The target is an argininosuccinate lyase C-terminal domain-containing protein from Pentapetalae.

Target sequence: MGDHNSSQASYIHLVHHLIEECIVLNMGKEECMDALFKHANIKPIITSTVWKELEKENKEFFEAYERRREEIATEKETARIIQDLLSRTTI

Starting antibody Fv, with VH and VL each numbered sequentially: VH: QVQLQQSGAELARPGASVKLSCKASGYTLTGGMMQWLKQRPGQGLEWIGAIFPLFDTEKFTQKFKDKATLTADKSSTTAYMQLSSLASEDSAVYYCARWEVLKDNFDYWGQGTTLTVSS VL: QAVVTQESALTTSPGETVTLTCRSSTGAVTTGNRVNWVQEKPDHLFTGLIGGTSNRAPGVPARFSGSLIGDKAALIITGAQTEDEAIYFCALSRSSLWVFGGGTKLTVL

Here is the predicted structure of the unmutated complex.
């Protein structure tokens, strides 16, 4: 019992690390919950809990991250619209 | 205390392959976001790539896509980089480094592995 | 692919302020590039100094600061010291990839 919480701390560190993999791959919370469940058999509620704690401790990081994800999504939609217009022009 | 221990120096001939290793110790998580870098003598750093073991996905600088293969042992804290079709320009010191996403810092660096390719 | 450009060499003196810059071939450097500054000392001793453009890593002296200046990232050393003689790399993140500059050799005379 001298190392109580050590296996819980190890598990939380694992979940934290896996969330970081998802963040580097530009995933949102829901995508991350699905990915960790599918690939690591981690219950979505656990992923959601750790994600929320990370947001709370790293507010500026997550605000910038979500802003960048929204910008990328808008850029992709604009590119899709332009591609569609060019395709119609060549028909 | 987190340490990144890289494998020892390698001497290879042109056309051969080598496999370099990077083991994290003092860390409870398995491998993952290990970054690989190259430094030729008197040159700057080049980022080679990283592997994302959860997704079995590799990301590379374009010039290394056909040169390097990255793997990781999900049950251990060891990452590997295999370099193929070795040539003289592959002679360099190779580093592993961990990039911590939320602190946005290359916080731990391996000691480097020297690869010498000579005929 | 993006090319990240740094001064090849700079010379300064103890007590002076020196600014190292980091430019991207693809356009202005932004906070989205998550600029990192890494110090290399002999023998291949690497230390992460700055991440996220301006955030000092724990234990890094306060004389090191990072910012964006115009279209470039900058590492500013306010009151340089002789032990600051090193090679300094900047790195930019794009699409889950890192691109490193060639490094700036700082000499402190």
């Amino acid at each position: 019992m001298g190392d109580h919480n050590s296996s819980q701390a190890s598990y939380i560190h694992l979940v934290h690390h896996l969330i970081e993999e998802c963040i580097v791959l530009n995933m949102g919370k829901e995508e991350c919950m699905d990915a960790l469940f599918k690939h690591a058999n981690i219950k979505p509620i656990i992923t959601s809990t750790v994600w929320k704690e990370l947001e709370k401790e790293n507010k500026e990081f997550f605000e910038a991250y979500e802003r960048r994800r929204e910008e990328i999504a808008t850029e992709k939609e604009t590119a899709r619209i332009i591609q569609d217009l060019l395709s119609r022009t060549t028909i | 205390q987190v340490q990144l221990q890289q494998s020892g120096a390698e001497l290879a001939r042109p056309g051969a392959s080598v496999k370099l290793s990077c083991k994290a110790s003092g860390y409870t998580l398995t491998g993952g976001m290990m970054q690989w870098l190259k430094q030729r003598p008197g040159q700057g750093l080049e980022w080679i790539g990283a592997i994302f073991p959860l997704f079995d996905t590799e990301k590379f600088t374009q010039k290394f896509k056909d040169k390097a293969t990255l793997t990781a042992d999900k049950s251990s804290t060891t990452a590997y980089m295999q370099l193929s079709s070795l040539a003289s320009e592959d002679s360099a010191v190779y580093y592993c480094a961990r990039w911590e996403v939320l602190k946005d810092n290359f916080d731990y660096w391996g000691q480097g592995t020297t690869l010498t390719v000579s005929s | 692919q993006a090319v990240v450009t740094q001064e090849s060499a700079l010379t300064t003196s103890p007590g002076e302020t020196v600014t190292l810059t980091c430019r991207s071939s693809t356009g202005a450097v932004t906070t989205g590039n998550r600029v990192n500054w890494v110090q290399e000392k002999p023998d291949h001793l690497f230390t992460g100094l700055i991440g996220g453009t301006s955030n000092r890593a724990p234990g890094v002296p306060a004389r090191f600061s990072g910012s964006l200046i115009g279209d470039k990232a900058a590492l500013i050393i306010t009151g340089a010291q002789t032990e600051d003689e090193a090679i300094y790399f900047c790195a930019l993140s794009r699409s889950s990839l890192w691109v490193f500059g060639g490094g700036t050799k700082l000499t402190v005379l």

All structures and binding outcomes here are computed predictions, not laboratory measurements.

What happens when the first round makes VL R34T?

The result is a large predicted loss, and the model cannot place the antibody reliably. VL R34, in CDR-L1, has no consistent contact with the target, so the contacts do not explain this. The starting design remains the running best.

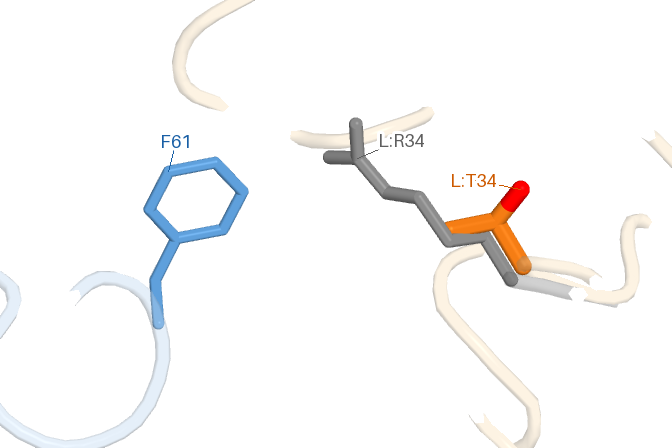
VL R34T is overlaid on the earlier pose near target F61, with the old side chain gray, the new one orange and the target blue. Each close-up shows one of several predicted models, with close polar atoms joined by dashes; some don't hold up in repeat predictions, and the text doesn't count them.

How do VH F52S, VH P53K and VL S96L fare together?

Predicted affinity decreases sharply, leaving no dependable pose. VH F52 lies against target E21, V24 and L25, VH P53 grazes E21, and VL S96 hydrogen-bonds to the V24 backbone. Losing the ring or the hydroxyl could weaken the hold around V24, but no single mutation can be blamed.

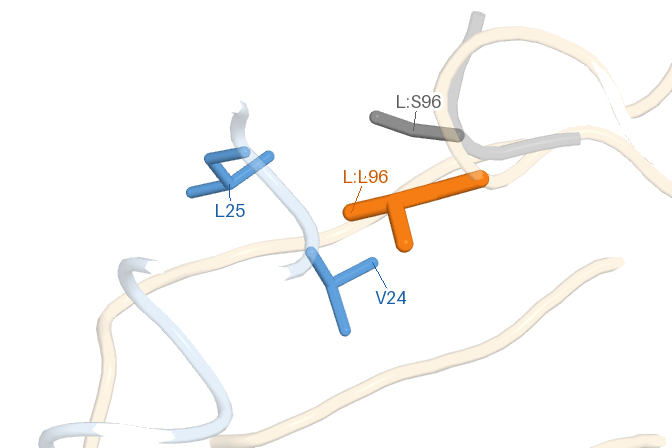
VL S96L is overlaid on the earlier pose beside target V24 and L25.

What does VH P53T do?

Predicted binding is improved, and this becomes the running best. The proline in CDR-H2 only brushes target E21, whereas threonine hydrogen-bonds to it through both backbone and side chain. Proline has neither a backbone NH nor a hydroxyl, so supplying donors to the glutamate probably explains the gain. VH T30 also gains a hydrogen bond to target H17, while VH F55 loses touch with C22.

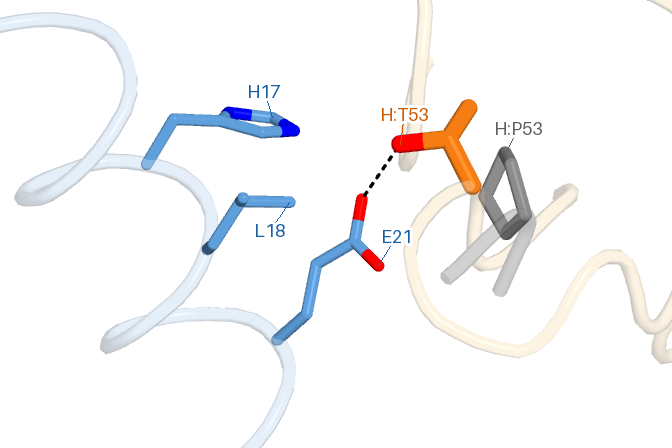
VH P53T is shown with target H17, L18 and E21.

With threonine in place, what follows from VH F52S, E100Q and L102Y?

They bring a predicted loss. VH S52 hydrogen-bonds to target E21 but gives up the ring's contact with V24 and L25. VH Q100 removes a negative charge near target E20 without making a steady contact. VH Y102 keeps the leucine's contacts with target N58, F61 and F62 and adds a hydrogen bond to E20.

Elsewhere, the hydrogen bonds from VH T30 to target H17 and from VL S96 to V24 disappear. The new polar contacts apparently fail to repay these losses, though the mutations cannot be judged separately.

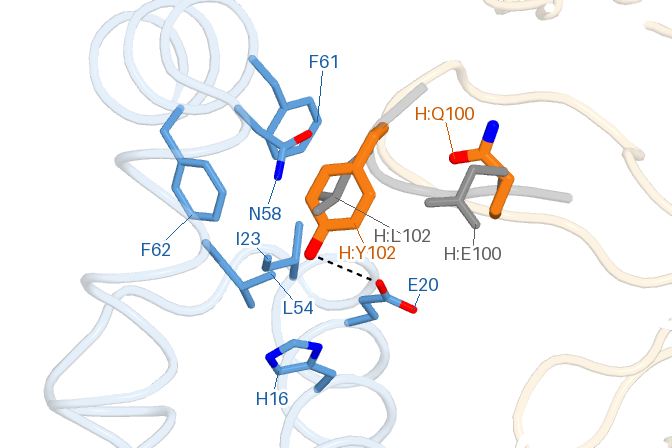
VH L102Y and E100Q are shown among target residues including E20, N58, F61 and F62.

How does the design respond to VH L54F?

Predicted affinity decreases. The leucine sits among target L18, A35, L36 and H39, with its backbone hydrogen-bonded to E21. Phenylalanine keeps most of this and trades A35 for A40, but neighboring VH F55 loses H39 as it gains E21 and C22, and VH M33 loses E20. The larger ring may displace an already well-fitted loop.

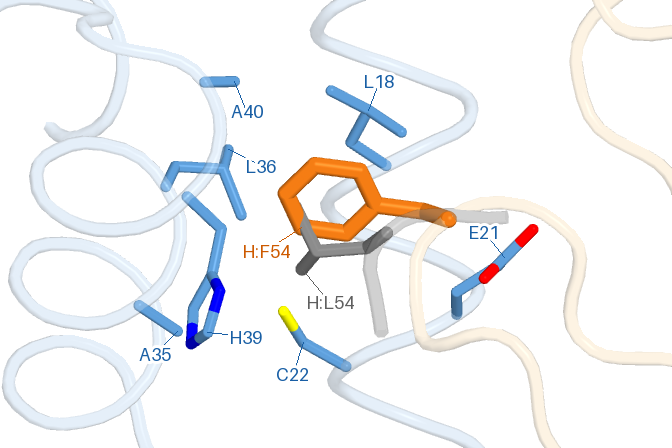
VH L54F is shown with target L18, E21, A35, L36, H39 and A40.

What about VH L29V, L54R and F55L?

Predicted binding is greatly reduced, and the complex no longer takes a clear shape. VH L29 rests on target H17, while VH L54 and F55 cover a largely nonpolar patch including target L18, L25, M27 and L36. Putting a charge there while shrinking the other side chains is a plausible cause.

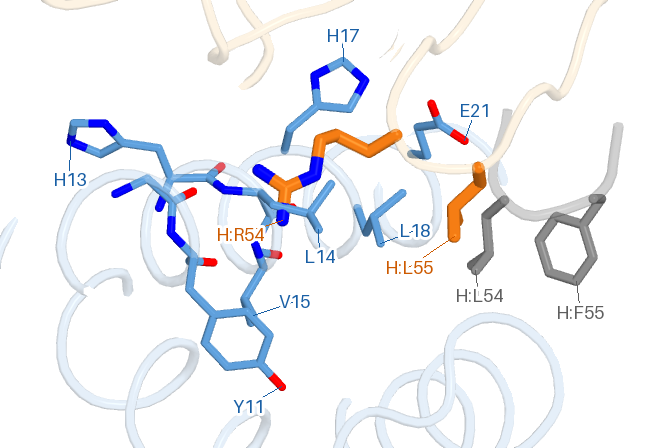
VH L54R and F55L are overlaid on the earlier pose near target L14, H17, L18 and E21.

Where do VH T28Y, VH F52D and VL R34K lead?

They lead to a large predicted loss and an uncertain pose. VH T28 has no lasting target contact, and VL R34 only skims target F61. VH F52D is the easiest to suspect, since it replaces a ring covering target V24 and L25 with a negative charge near E21, but it is not tested alone.

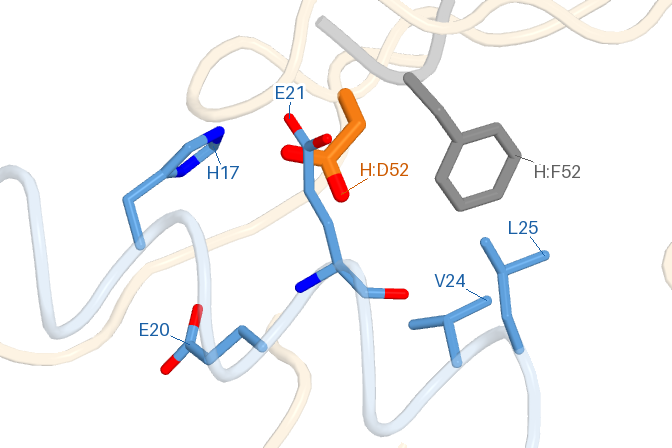
VH F52D is overlaid on the earlier pose beside target E20, E21, V24 and L25.

What is the effect of VH K103Y?

Predicted affinity falls steeply, with no reliable placement of the antibody. This CDR-H3 lysine makes no steady contact with the target, so the interface offers no direct explanation.

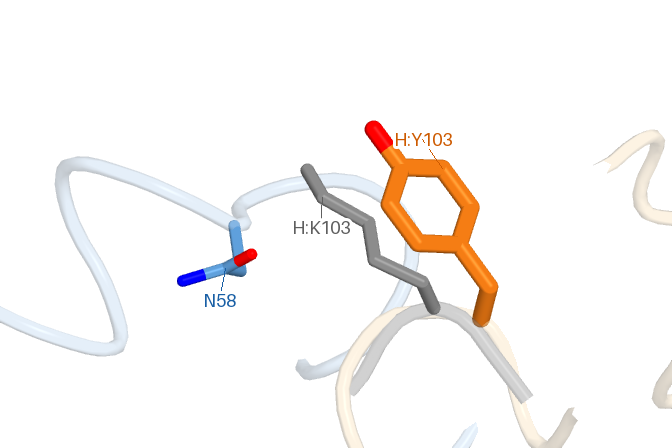
VH K103Y is overlaid on the earlier pose near target N58.

How does a round of VH M33I, VH K103L and VL S96V turn out?

It gives a large predicted loss, and the model settles on no binding mode. VH M33 spans target H17, E20, E21 and V24, where a side chain branched close to the backbone might fit poorly. Valine also removes the VL S96 hydroxyl facing the V24 backbone, and VH K103 is replaced again, so the cause stays open.

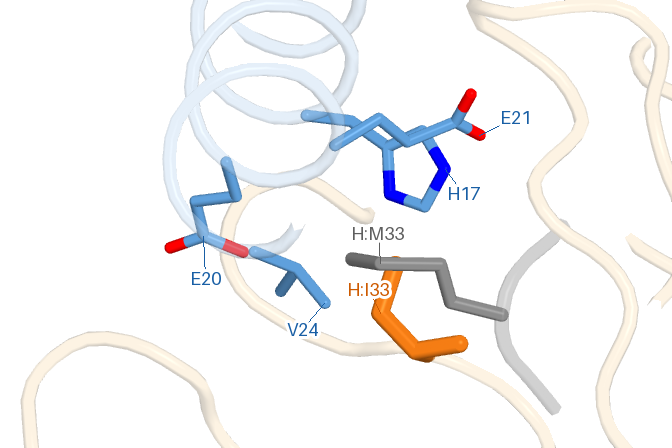
VH M33I is overlaid on the earlier pose with target H17, E20, E21 and V24.

What comes of VH V101Y?

Predicted binding is strongly reduced, and the pose becomes doubtful. The valine in CDR-H3 fits against target E20 and V24. Tyrosine is much larger and may be hard to accommodate against this helix.

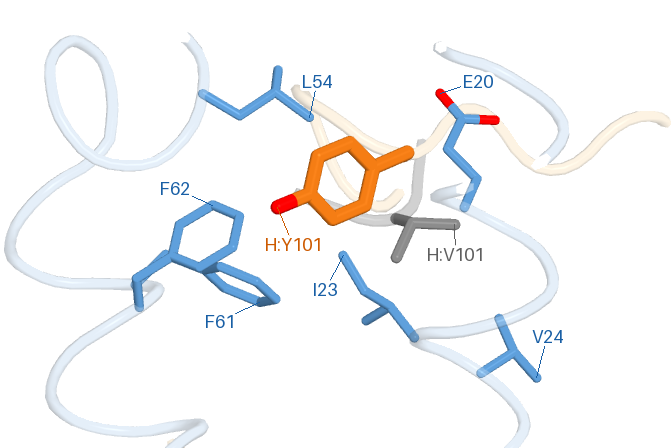
VH V101Y is shown with target E20, I23, V24, L54, F61 and F62.

What changes with VH M33R?

There is a predicted loss. Arginine forms a salt bridge with target E20 but gives up methionine's broad contact with H17, E20, E21 and V24, and VH T53 loses a hydrogen bond to E21. Despite a few new contacts elsewhere, this position seems to value nonpolar fit over charge pairing.

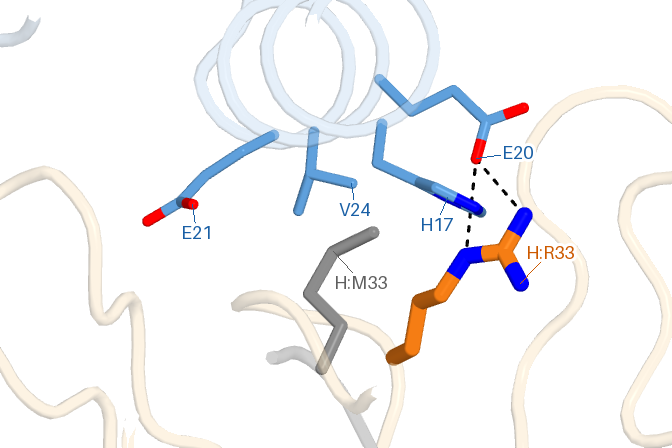
VH M33R is shown with target H17, E20, E21 and V24.

What does the model make of VH E100D?

Predicted affinity decreases greatly, and no trustworthy pose emerges. VH E100 lies close to the like-charged target E20, and aspartate keeps that charge on a shorter side chain. The contacts do not explain so large an effect.

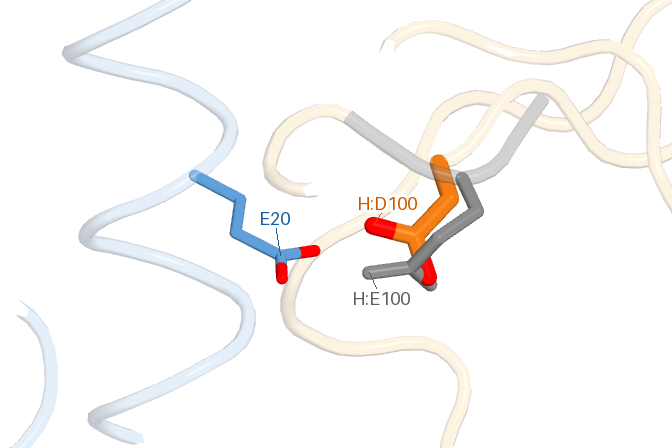
VH E100D is overlaid on the earlier pose beside target E20.

How does VH F55K play out?

It causes a large predicted loss. Phenylalanine lies against target L25, M27, A35 and H39. With lysine, the antibody adopts a different pose, in which the new residue touches target H16 and L54 and forms a salt bridge with E57. The original patch probably needs a hydrophobic partner.

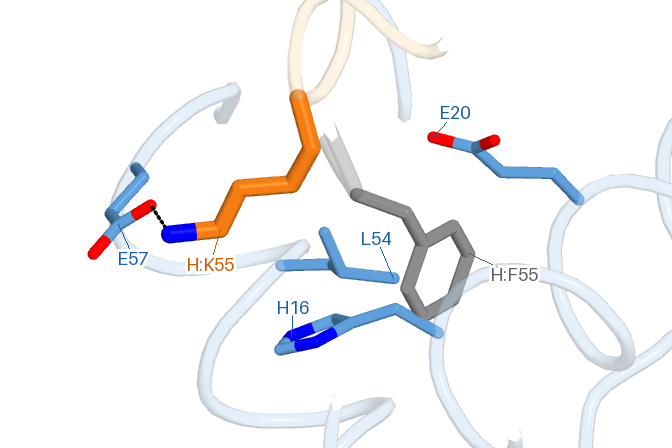
VH F55K is shown with target H16, E20, L54 and E57, with the old binder laid onto the new pose.

And VH F52P?

Predicted binding is reduced. Proline keeps none of the ring's contacts with target E21, V24 and L25. VH M33 also loses E20 and V24, and VH T30 loses its hydrogen bond to H17, although VH T53 and F55 pick up contacts around E21. With this mutation made alone, the result suggests that the ring supports both its own patch and its neighbors.

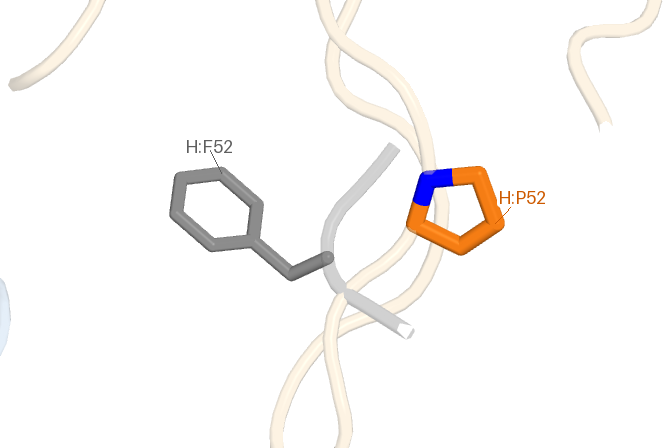
VH F52P is shown with the old binder laid onto the new pose and no target residue close enough to draw.

What results from combining VH M33K, L54Q and E100H?

Predicted affinity drops heavily, and the antibody's position is unresolved. Lysine and glutamine put polar ends where VH M33 meets target V24 and VH L54 meets target L18 and L36, which may spoil both sites. Histidine removes the negative charge near target E20, but its own effect cannot be separated.

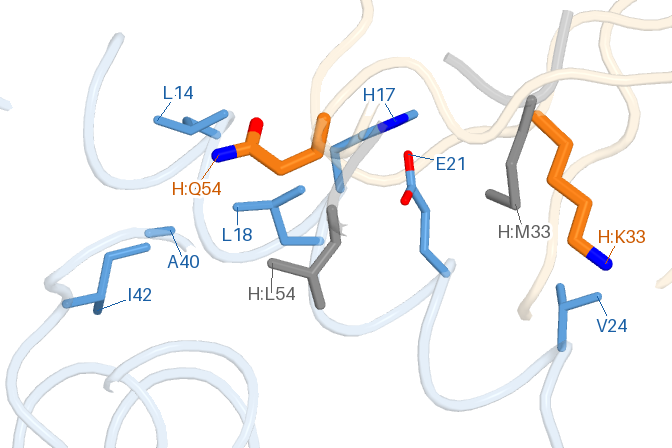
VH L54Q and M33K are overlaid on the earlier pose near target H17, L18, E21, V24 and A40.

How do VH L29R, T30S and M33L perform?

These CDR-H1 mutations give a predicted gain and join P53T in the running best. VH R29 keeps the leucine's contact with target H17, hydrogen-bonds to it and forms a salt bridge with E20. VH S30 loses the threonine's hydrogen bond and only grazes H17. VH L33 lets go of H17 but still covers E20, E21 and V24, while VH V101 gains target I23.

Unlike M33R, this arrangement pairs a positive charge with target E20 while keeping VH position 33 nonpolar. That may explain the gain, though no mutation is isolated.

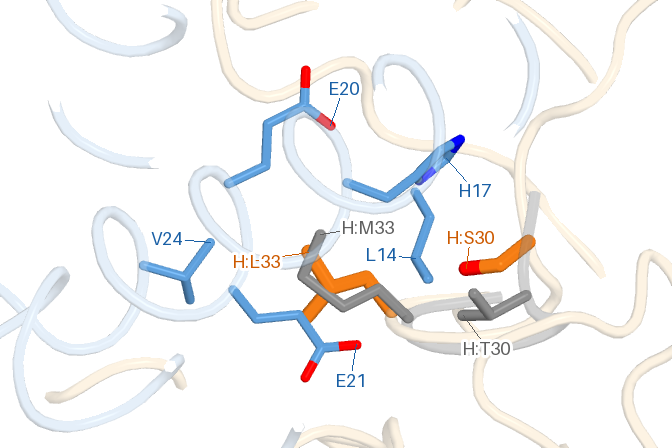
VH M33L and T30S are shown with target L14, H17, E20, E21 and V24.

What does VH V101Y do on this new background?

Predicted affinity decreases, this time with a pose to inspect. Valine touches target E20, I23 and V24. Tyrosine hydrogen-bonds to H16 and, through its backbone, to E20, and reaches F61 and F62. However, it leaves V24, and VH L102 loses F62. Both rounds with this mutation suggest that a compact residue fits better.

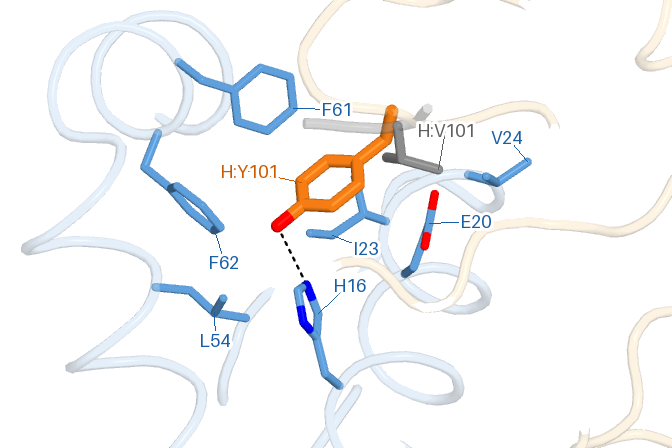
VH V101Y is shown with target H16, E20, I23, V24, F61 and F62.

What happens with VH F55W, VL T31I and VL N33Y?

Predicted binding is improved, and these mutations enter the running best. Tryptophan keeps target L25, M27 and H39 and exchanges A35 for E21 and C22. In CDR-L1, where neither old residue had a steady contact, VL I31 lies against target R67 and E71, and VL Y33 brushes R68.

VL R34 now hydrogen-bonds to the target I23 backbone and touches R68, and VH L33 reaches H17, while VL S96 loses its bond to V24. The broader ring and wider VL contact may both help, but their shares are unknown.

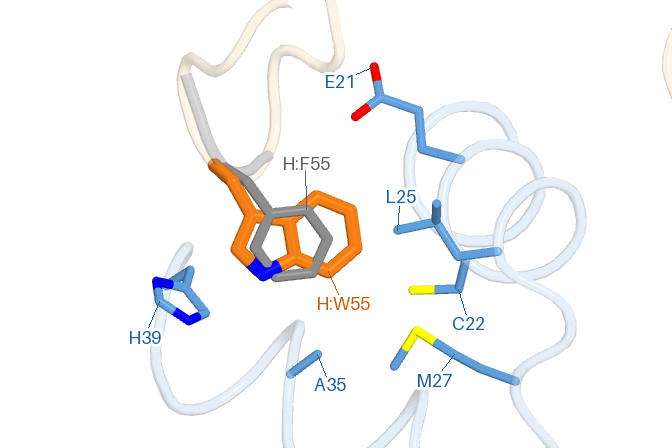
VH F55W is shown with target E21, C22, L25, M27, A35 and H39.

Which design is best overall?

It is this last one, carrying VH L29R, T30S, M33L, P53T and F55W with VL T31I and N33Y. It shows a large predicted gain over the start, and its interface is modelled with confidence.

Final sequence: VH: QVQLQQSGAELARPGASVKLSCKASGYTRSGGLMQWLKQRPGQGLEWIGAIFTLWDTEKFTQKFKDKATLTADKSSTTAYMQLSSLASEDSAVYYCARWEVLKDNFDYWGQGTTLTVSS VL: QAVVTQESALTTSPGETVTLTCRSSTGAVTIGYRVNWVQEKPDHLFTGLIGGTSNRAPGVPARFSGSLIGDKAALIITGAQTEDEAIYFCALSRSSLWVFGGGTKLTVL

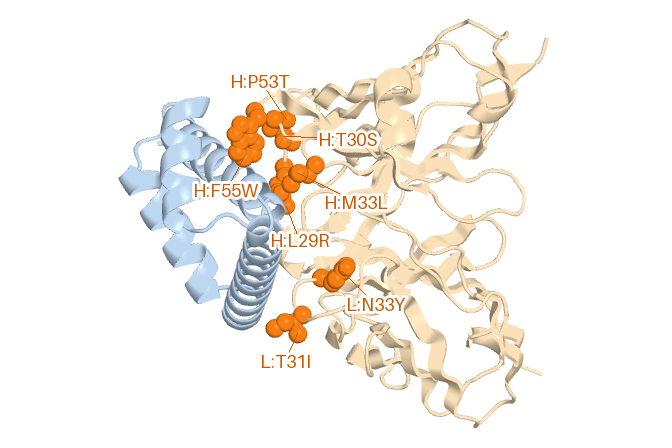
The final complex is shown with the target pale blue, the binder pale orange and side chains that differ from the start as orange spheres.

What does this target want from a binder?

The predictions favor nonpolar cover along the target helix bearing H17, E20, E21 and V24, with polar partners for its glutamates. CDR-H2 carries much of this: an aromatic ring at VH 52 over target V24 and L25, threonine at VH 53 donating hydrogen bonds to E21, leucine at VH 54 against L18 and L36, and a large aromatic at VH 55 against L25, M27 and H39.

In the favored design, VH R29 pairs with target E20, VH L33, W99 and a compact V101 surround V24, and VH L102 reaches F61 and F62. VL extends the interface, with R34 bonding to the target backbone at I23 and V24, I31 against R67 and E71, and T30 and R94 engaging E75.

The predictions disfavor charged residues at VH 33 and 55, extra bulk at VH 54 and 101, and removal of the ring at VH 52. They also argue for caution with VL R34, VH E100 and VH K103, whose replacements bring large predicted losses that the contacts do not explain. A new salt bridge or hydrogen bond does not appear to be worth giving up a good nonpolar fit.